Researcher: The target is an ArsR family transcriptional regulator: MCNDVSCKPPEDVPPNWLRLRNFVRALRFPTRWLIIRYIGNGSRSTREIYEYLIKKGEQLTKSGLYYHLSELKNAGIIEVAGYIEEGGGAPEKVWRLKTKKIVINLLETEEAGD

The starting antibody Fv is: VH: QVQLQESGPGLVKPSETLSLTCTVSGFSDSAFWWHWVRQAPGKGLEWLGVIMGSGKTKYNTPFTSRLTISVDTSKNQFSLKLSSVTAADTAVYYCARAEAFLPEHWGQGTLVTVSS VL: EIVLTQSPDFQSVTPKEKVTITCRASQSIEDLLHWYQQKPDQSPKLLIKHASDLESGIPSRFSGSGSGTDFTLTINSLEAEDAATYYCQQSLILPLTFGQGTKLEIK

Modelled complex:
């Protein structure tokens, strides 16, 4: 609904609405769903993710991939699991899912911590 | 819920090959990493190596010439072979599953004694 | 290889007291430091991941802090069942390495 930089949310928006909006913004690109599924229950390096997306026919640069990963990380969906040394280069980030479920309680209570 | 169980001979003669199998319930996701860690009696934990989801292996430096880790997805198993063992290889051997670098689920461990 | 040095090696502690165990890394490992509890004849049990994230099912008396090279595990009010050996472990880069362990005993 409110995607314009000049727009502000209604004053009485509950905190779970803002979290939902942030997750939706992070997850609205199909490419990011490919990344999530490719990581799965394990981990993938940045290079593995890039090669996978290119093989799937995605047209993106490495900087484009870095932006997708940054957005997923900032939304709390993925995290850095560690670094792998590949021959001839600097250590490379390895990514894992930080969360595998997003749960939004429509009836939020301040005390419950859903 | 994942469960891991190490199995293999508890006694191995010096100079022979130590061979262990880790049987995993629900072993169907190639994305997991599978670690081997050992602990000599009364000592600390020592990481041996890992087989990653890609099938690529990494071994701790002292073991690179003697260690082989492999996976058999048809049997939900991954295995460890350590060649040319000595008494210094006597330890409890653990297998562990990780989504990445961090071993999160551990087997019960199996003691392997290297003795004549 | 990243060396982790724990302190102390041994500690004998009265129940209900606060216990602090430290882990120092030979280089920065960001927050990729984890804590395990190991009781006799048992496998290690993950307590805390990423320096401060308490694992599900672990009592809230356990907490972790730190980043970079200096990390702390705290047991706020020691219980009898907390007698164990505690290990830190880094996951920044392979090979994975563990601290030498800290054995806690109950007086």
């Amino acid at each position: 609904m409110c995607n314009d930089v000049s727009c502000k949310p209604p004053e009485d928006v509950p905190p779970n609405w803002l979290r939902l909006r942030n997750f939706v913004r992070a997850l609205r690109f199909p490419t990011r769903w490919l990344i999530i599924r490719y990581i799965g229950n394990g981990s993938r390096s940045t290079r593995e993710i890039y090669e996978y997306l290119i093989k799937k026919g995605e047209q993106l640069t490495k900087s484009g991939l870095y932006y997708h990963l940054s957005e997923l990380k900032n939304a709390g969906i993925i995290e850095v699991a560690g670094y792998i040394e590949e021959g001839g280069g600097a250590p490379e980030k390895v990514w894992r899912l930080k969360t595998k479920k997003i749960v939004i309680n429509l009836l939020e209570t301040e005390e419950a911590g859903d | 819920q994942v469960q891991l169980q190490e199995s293999g001979p508890g006694l191995v003669k010096p100079s022979e090959t130590l061979s262990l199998t880790c049987t995993v319930s629900g072993f169907s996701d190639s994305a997991f990493w599978w670690h081997w860690v050992r602990q000599a009696p009364g000592k600390g934990l020592e990481w041996l190596g890992v087989i990653m989801g890609s099938g690529k292996t990494k071994y701790n430096t002292p073991f690179t010439s003697r260690l082989t880790i492999s996976v058999d997805t048809s049997k939900n198993q991954f295995s460890l072979k350590l060649s040319s063992v000595t008494a210094a290889d006597t330890a409890v051997y653990y297998c562990a599953r990780a989504e990445a670098f961090l071993p999160e689920h551990w087997g019960q461990g199996t003691l392997v004694t290297v003795s004549s | 290889e990243i060396v982790l040095t724990q302190s102390p090696d041994f500690q004998s502690v009265t129940p209900k007291e606060k216990v602090t165990i430290t882990c120092r890394a030979s280089q920065s490992i960001e927050d990729l430091l984890h804590w395990y509890q190991q009781k006799p004849d048992q496998s290690p049990k993950l307590l805390i991941k990423h320096a401060s994230d308490l694992e599900s099912g672990i009592p809230s008396r356990f907490s972790g802090s730190g980043s970079g090279t200096d990390f702390t595990l705290t047991i706020n009010s020691l219980e009898a069942e907390d007698a164990a050996t505690y290990y830190c472990q880094q996951s920044l880069i392979l090979p994975l390495t563990f601290g030498q362990g800290t054995k806690l005993e109950i007086k």

Modeller: Every structure and binding effect here is inferred by computation, not observed.

Researcher: With each chain numbered sequentially, how does heavy F32Y/E104D compare with the starting design, our template?

Modeller: It is predicted to bind comparably, so the template stays. Heavy Phe32 rests against target Asn41, which tyrosine only grazes. Heavy Glu104 forms a salt bridge with target Arg96 that the shorter aspartate loses. A new backbone hydrogen bond between heavy Ala31 and target Ser43 may compensate.

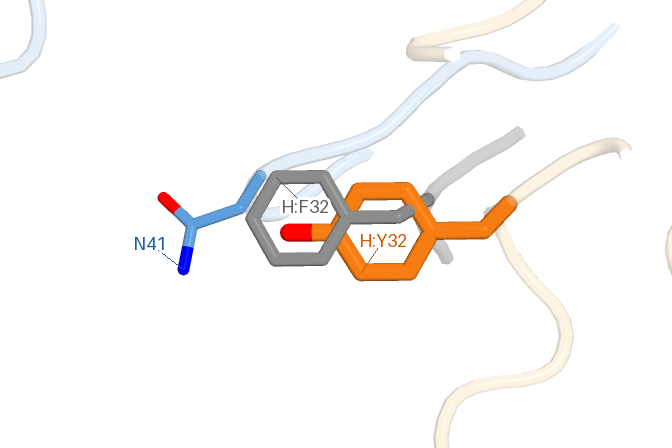
Heavy F32Y beside target Asn41, with the old side chain gray, the new one orange and the target blue. The close-ups each come from a single predicted structure, whose polar contacts are dashed; the description keeps to bonds found in a majority of the models.

Researcher: Does light S91L/I93V bring stronger binding?

Modeller: No, predicted binding weakens sharply. In the template, light Ser91 skims target Ala81 and Gly82, while light Ile93 lies against target Glu85 and Pro91. The mutant has no reliable structure, so crowding by leucine is only a guess.

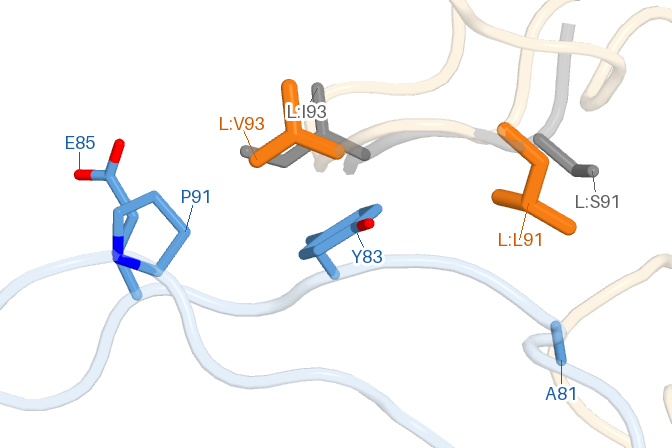
Light S91L/I93V with target Ala81, Tyr83, Glu85 and Pro91.

Researcher: Does heavy F32V with light E30I leave binding intact?

Modeller: No, it is expected to impair binding. Valine keeps only a faint touch on target Asn41. Light Glu30 hydrogen-bonds to target Tyr83 and leans against it, whereas isoleucine does neither. Either loss could matter.

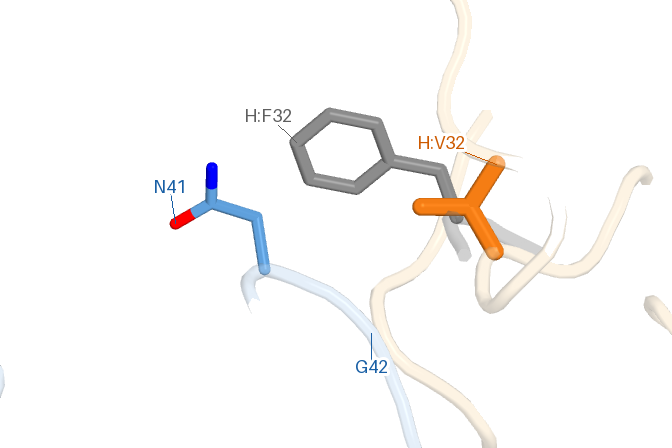
Heavy F32V with target Asn41 and Gly42.

Researcher: Following heavy F101W and light I93L, how does binding compare?

Modeller: It is predicted to be far worse. Heavy Phe101, in CDR-H3, covers target strand residues Ala81 through Ile84, plus Val94. Tryptophan may be too large there, but the mutant cannot be placed with confidence, and light Ile93 changes too.

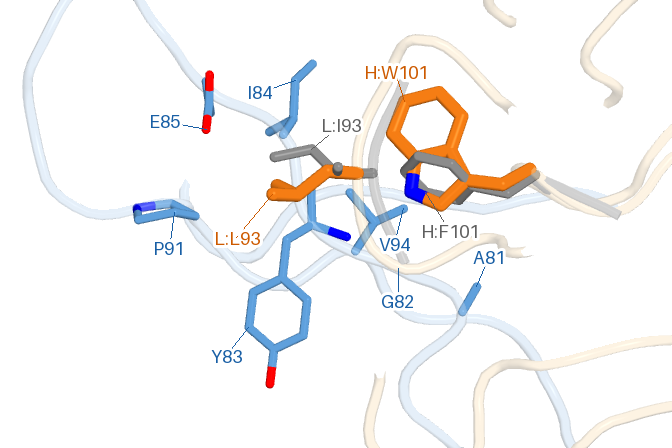
Heavy F101W and light I93L with target Ala81 through Glu85, Pro91 and Val94.

Researcher: Does light E30S/H50R strengthen binding?

Modeller: No, modelled binding weakens. Serine loses the glutamate's hold on target Tyr83, perhaps for lack of reach. Light His50 brushes target Glu79, Val80 and Arg96; arginine brushes only Glu79, forming no salt bridge despite the opposite charge.

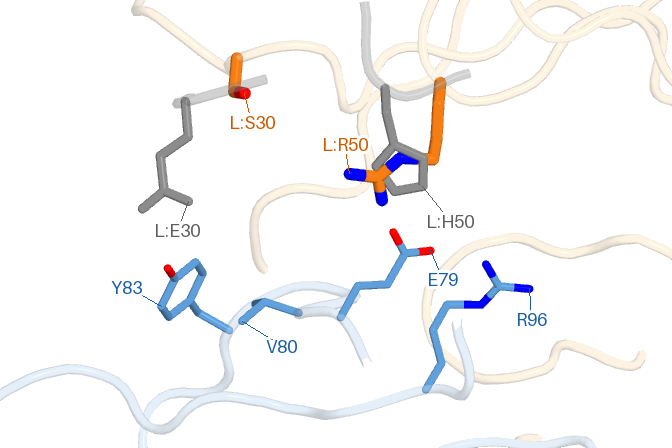
Light E30S/H50R with target Glu79, Val80, Tyr83 and Arg96.

Researcher: Is binding preserved with heavy F101W and light H50Y?

Modeller: No, it is predicted to suffer badly. No trustworthy pose emerges to show the new contacts. Tryptophan at heavy 101 now fares poorly with different partners, which casts suspicion on it without isolating it.

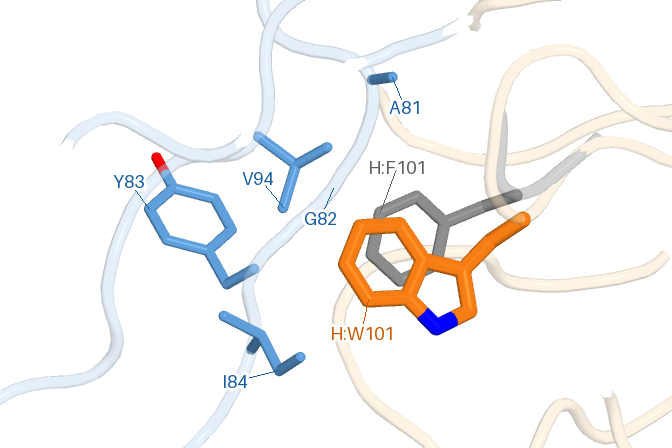
Heavy F101W with target Ala81 through Ile84 and Val94.

Researcher: How does heavy D29Y with light S91M compare with the template?

Modeller: Its computed binding is far worse. Heavy Asp29 only skirts target Asn41, and the mutant's contacts are uncertain. Methionine, like leucine earlier, may need more room than light Ser91 has beside target Ala81 and Gly82.

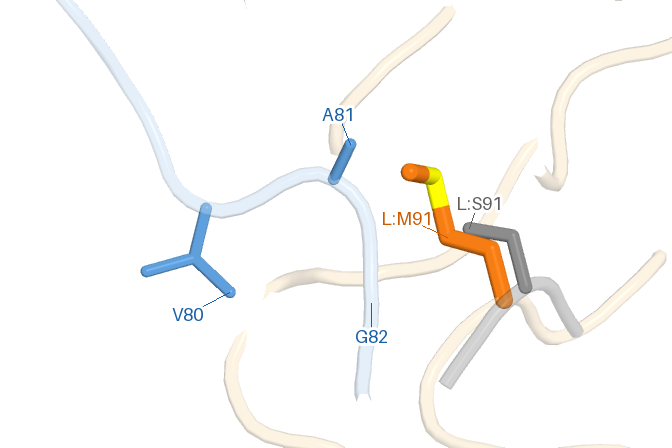
Light S91M with target Val80, Ala81 and Gly82.

Researcher: Does heavy F32T with light L94Y bind more strongly?

Modeller: No, weaker binding is expected. Light Leu94 hardly reaches target Tyr83, while tyrosine settles against target Ile84. But threonine gives up the heavy Phe32 contact with target Asn41, and losing that ring may outweigh the gain.

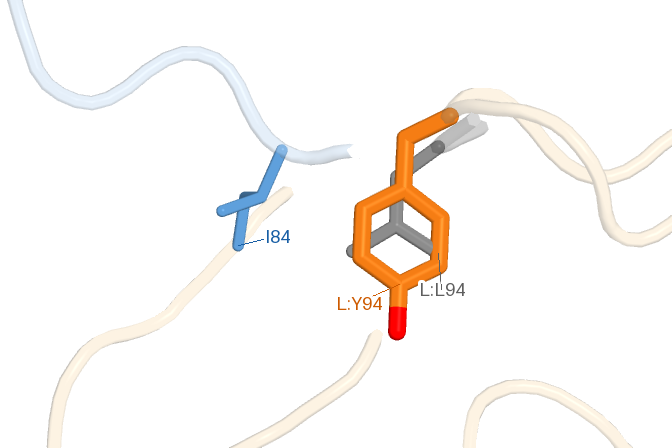
Light L94Y with target Ile84.

Researcher: Does binding hold up under heavy F101Y and light H50W?

Modeller: No, it falls steeply in the prediction, with no dependable pose. Tyrosine adds just a hydroxyl, but burying that group against a largely nonpolar patch could be costly. The bulky tryptophan at light 50 could equally be responsible.

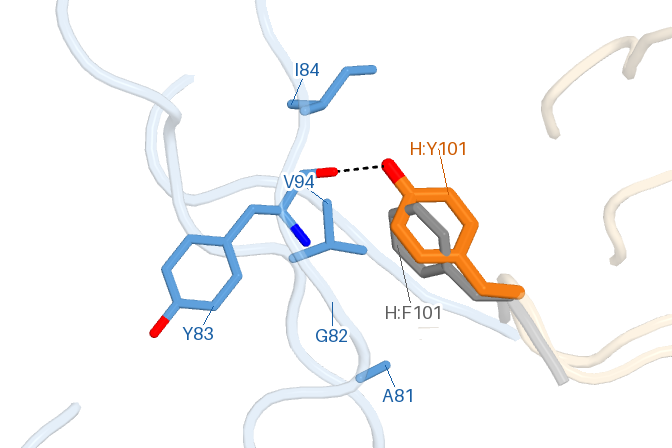
Heavy F101Y with target Ala81 through Ile84 and Val94.

Researcher: After heavy A100V and light L32K, where does binding stand?

Modeller: It is predicted to be worse than the template's. Valine meets target Ala81 more fully than alanine does, but lysine loosens the contact light Leu32 makes with that same residue. A charge probably suits this nonpolar spot poorly. The salt bridge from heavy Lys56 to target Glu86 also disappears.

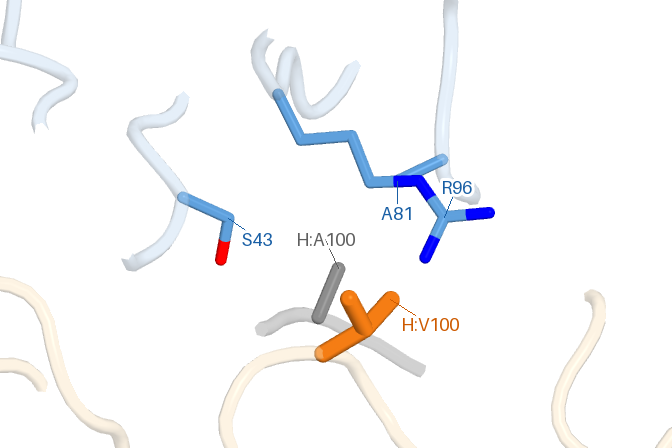
Heavy A100V with target Ser43, Ala81 and Arg96.

Researcher: Does light E30K/S91L tighten binding?

Modeller: No, computed binding is much weaker, and the complex is too uncertain to interpret. This mutant reverses the charge beside target Tyr83 and again enlarges light 91, consistent with limited space there.

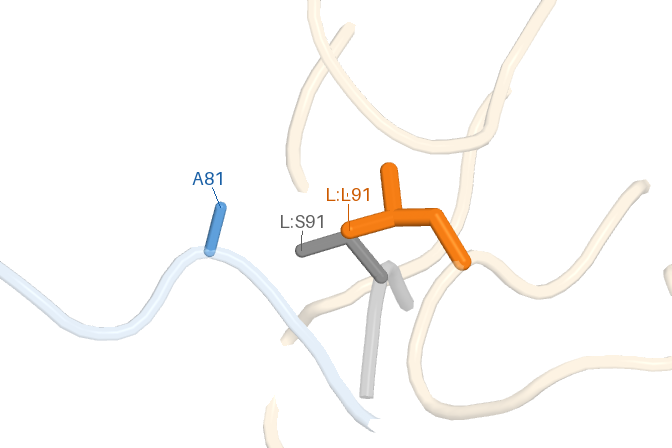
Light S91L with target Ala81.

Researcher: Does heavy S54R/E104P leave binding intact?

Modeller: No, it impairs modelled binding. Heavy Ser54 grazes target Glu48; arginine hydrogen-bonds to target Tyr38 but brings its positive charge near target Arg44. Proline removes the salt bridge to target Arg96 and may also constrain the loop.

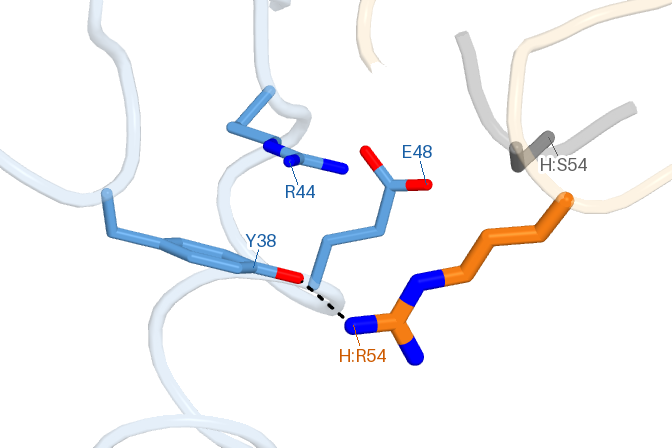
Heavy S54R with target Tyr38, Arg44 and Glu48.

Researcher: Following heavy S28L/E99V, how does binding compare?

Modeller: It is predicted to be far better, and this mutant becomes the template. Heavy 28 makes no lasting contact as either residue. Heavy Glu99 has salt bridges to target Arg96 and Lys100; valine gives those up and nestles against target Gly42 and Arg96.

CDR-H1 also engages more: heavy Ser30 hydrogen-bonds to target Arg44, heavy Ala31 pairs its backbone with target Ser43, and heavy Phe32 reaches target Gly42, although heavy Phe101 loses contact with target Ala81 and Val94. Burying a charge means stripping away its water, so valine may seat this target loop at less cost. Neither replacement appears alone, however.

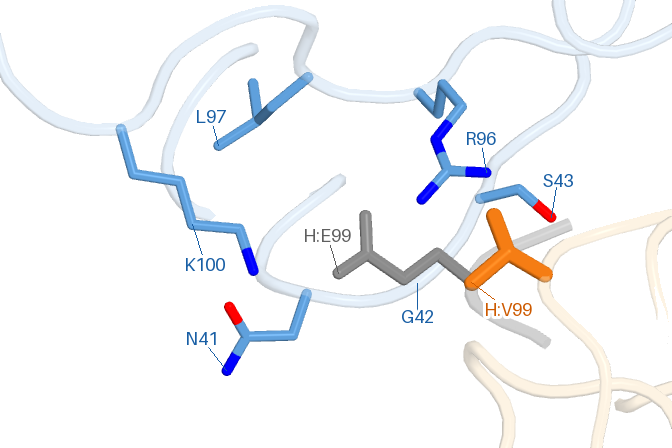
Heavy E99V with target Asn41, Gly42, Ser43, Arg96, Leu97 and Lys100.

Researcher: Does heavy A31G/F32Y bind more strongly than this new template?

Modeller: No, predicted binding roughly matches it, and the template is unchanged. Glycine keeps the backbone hydrogen bond to target Ser43, which needs no side chain. Tyrosine lies against target Asn41 and Gly42 as phenylalanine does, so either ring seems acceptable.

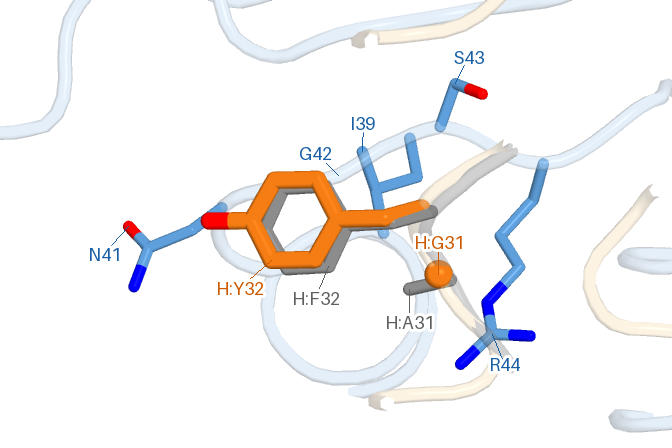
Heavy A31G/F32Y with target Ile39 and Asn41 through Arg44.

Researcher: Is binding preserved with heavy E104D and light L32V?

Modeller: No, a large loss is expected. Aspartate again drops the bridge to target Arg96, valine scarcely reaches target Ala81, and light Glu30 lets go of target Tyr83. Heavy E104D is tolerated in the first mutant, which points toward light L32V, though the template and partner differ.

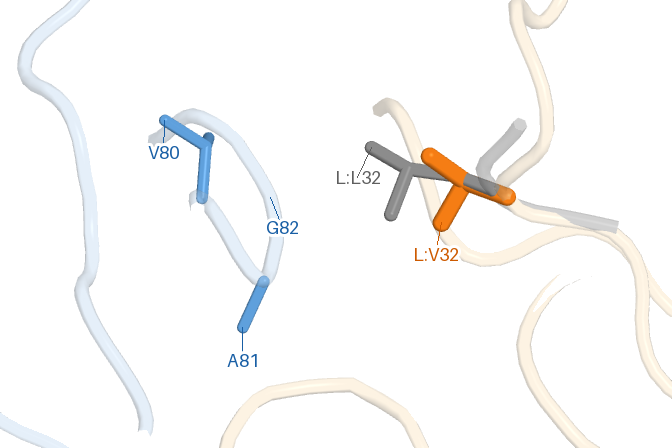
Light L32V with target Val80, Ala81 and Gly82.

Researcher: How does heavy A31N with light L32W compare?

Modeller: Its modelled binding is far worse. Asparagine adds a hydrogen bond to the backbone of target Ile39, and tryptophan trades target Ala81 for Val80, Gly82 and Tyr83. Yet heavy Glu104 loses target Arg96, and light Glu30 loses target Tyr83. The larger side chains may gain their contacts by displacing more useful ones.

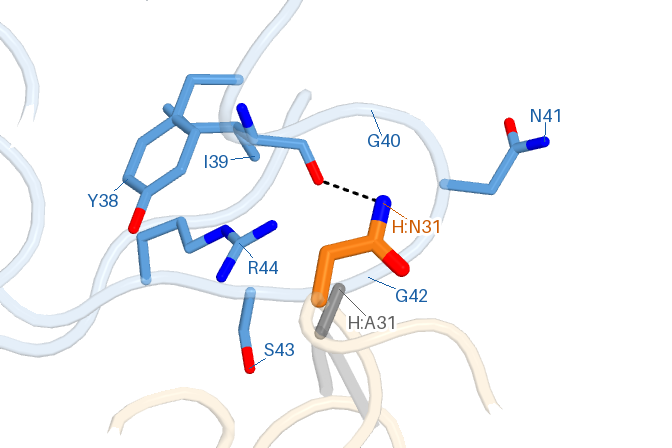
Heavy A31N with target Tyr38 through Arg44.

Researcher: Does heavy E104F with light L32A strengthen binding?

Modeller: No, predicted binding weakens greatly, leaving no credible pose. Phenylalanine cannot form the salt bridge to target Arg96, and alanine is probably too short to replace leucine against target Ala81.

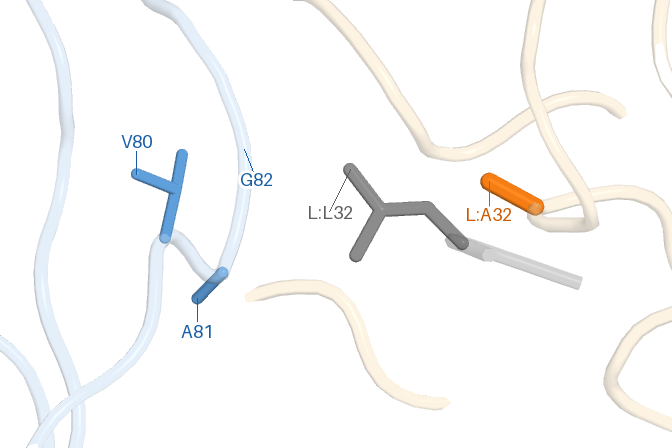
Light L32A with target Val80, Ala81 and Gly82.

Researcher: Does heavy A31S with light S91G leave binding intact?

Modeller: Yes, and it improves predicted binding, so both replacements join the template. Heavy Ser31 retains the backbone bond to target Ser43 and adds contact with target Gly42. Light Gly91 skims target Ala81 and Gly82 much as serine does, while heavy Phe101 regains target Ala81 and Val94. Glycine may give that ring room to settle, but the two replacements' effects cannot be separated.

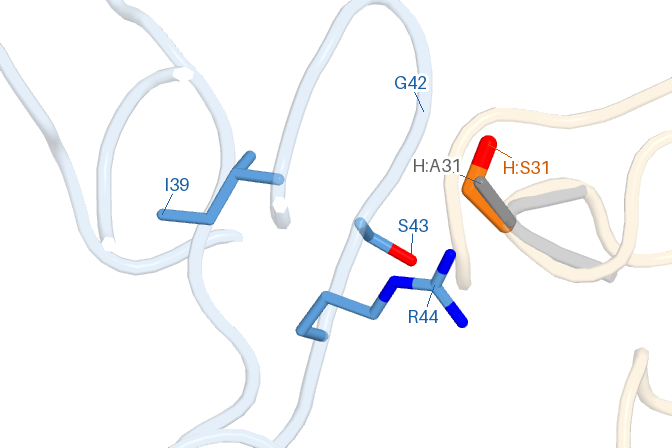
Heavy A31S with target Ile39, Gly42, Ser43 and Arg44.

Researcher: Which design is best overall?

Modeller: The one carrying heavy S28L/A31S/E99V and light S91G, predicted to bind far better than the start, with a confidently modelled interface: VH: QVQLQESGPGLVKPSETLSLTCTVSGFLDSSFWWHWVRQAPGKGLEWLGVIMGSGKTKYNTPFTSRLTISVDTSKNQFSLKLSSVTAADTAVYYCARAVAFLPEHWGQGTLVTVSS VL: EIVLTQSPDFQSVTPKEKVTITCRASQSIEDLLHWYQQKPDQSPKLLIKHASDLESGIPSRFSGSGSGTDFTLTINSLEAEDAATYYCQQGLILPLTFGQGTKLEIK

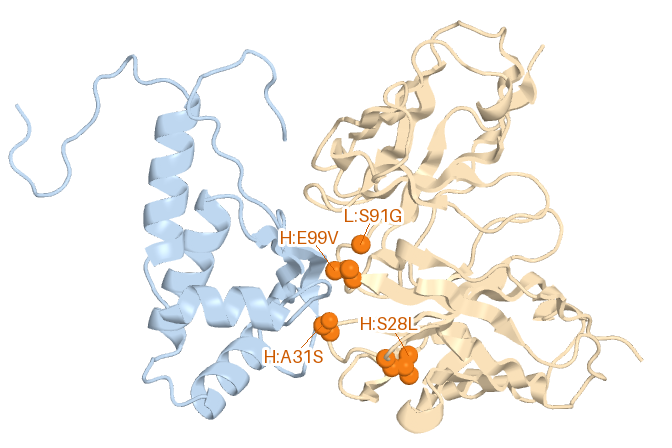
The whole final complex, with the target pale blue, the binder pale orange and side chains that differ from the start as orange spheres.

Researcher: What does this target want from a binder?

Modeller: The predictions favor closely fitted nonpolar side chains along target Ala81 through Ile84: phenylalanine at heavy 101, leucine at light 32, and very little bulk at light 91. Glutamate at light 30 and the backbone of light Leu92 hydrogen-bond to target Tyr83, while heavy Met52 and light Leu94 meet target Ile84.

At the target loop from Asn41 to Arg44, they favor a small residue at heavy 31, an aromatic ring at heavy 32 and valine at heavy 99, with heavy Ser30 supplying a hydrogen bond. Salt bridges link heavy Lys56 to target Glu86 and heavy Glu104 to target Arg96, though one mutant loses the latter without evident cost.

They disfavor enlarging heavy 101 or light 91, removing the ring at heavy 32, and replacing light Glu30 or Leu32. Because every mutant pairs two replacements, each of these preferences remains an inference.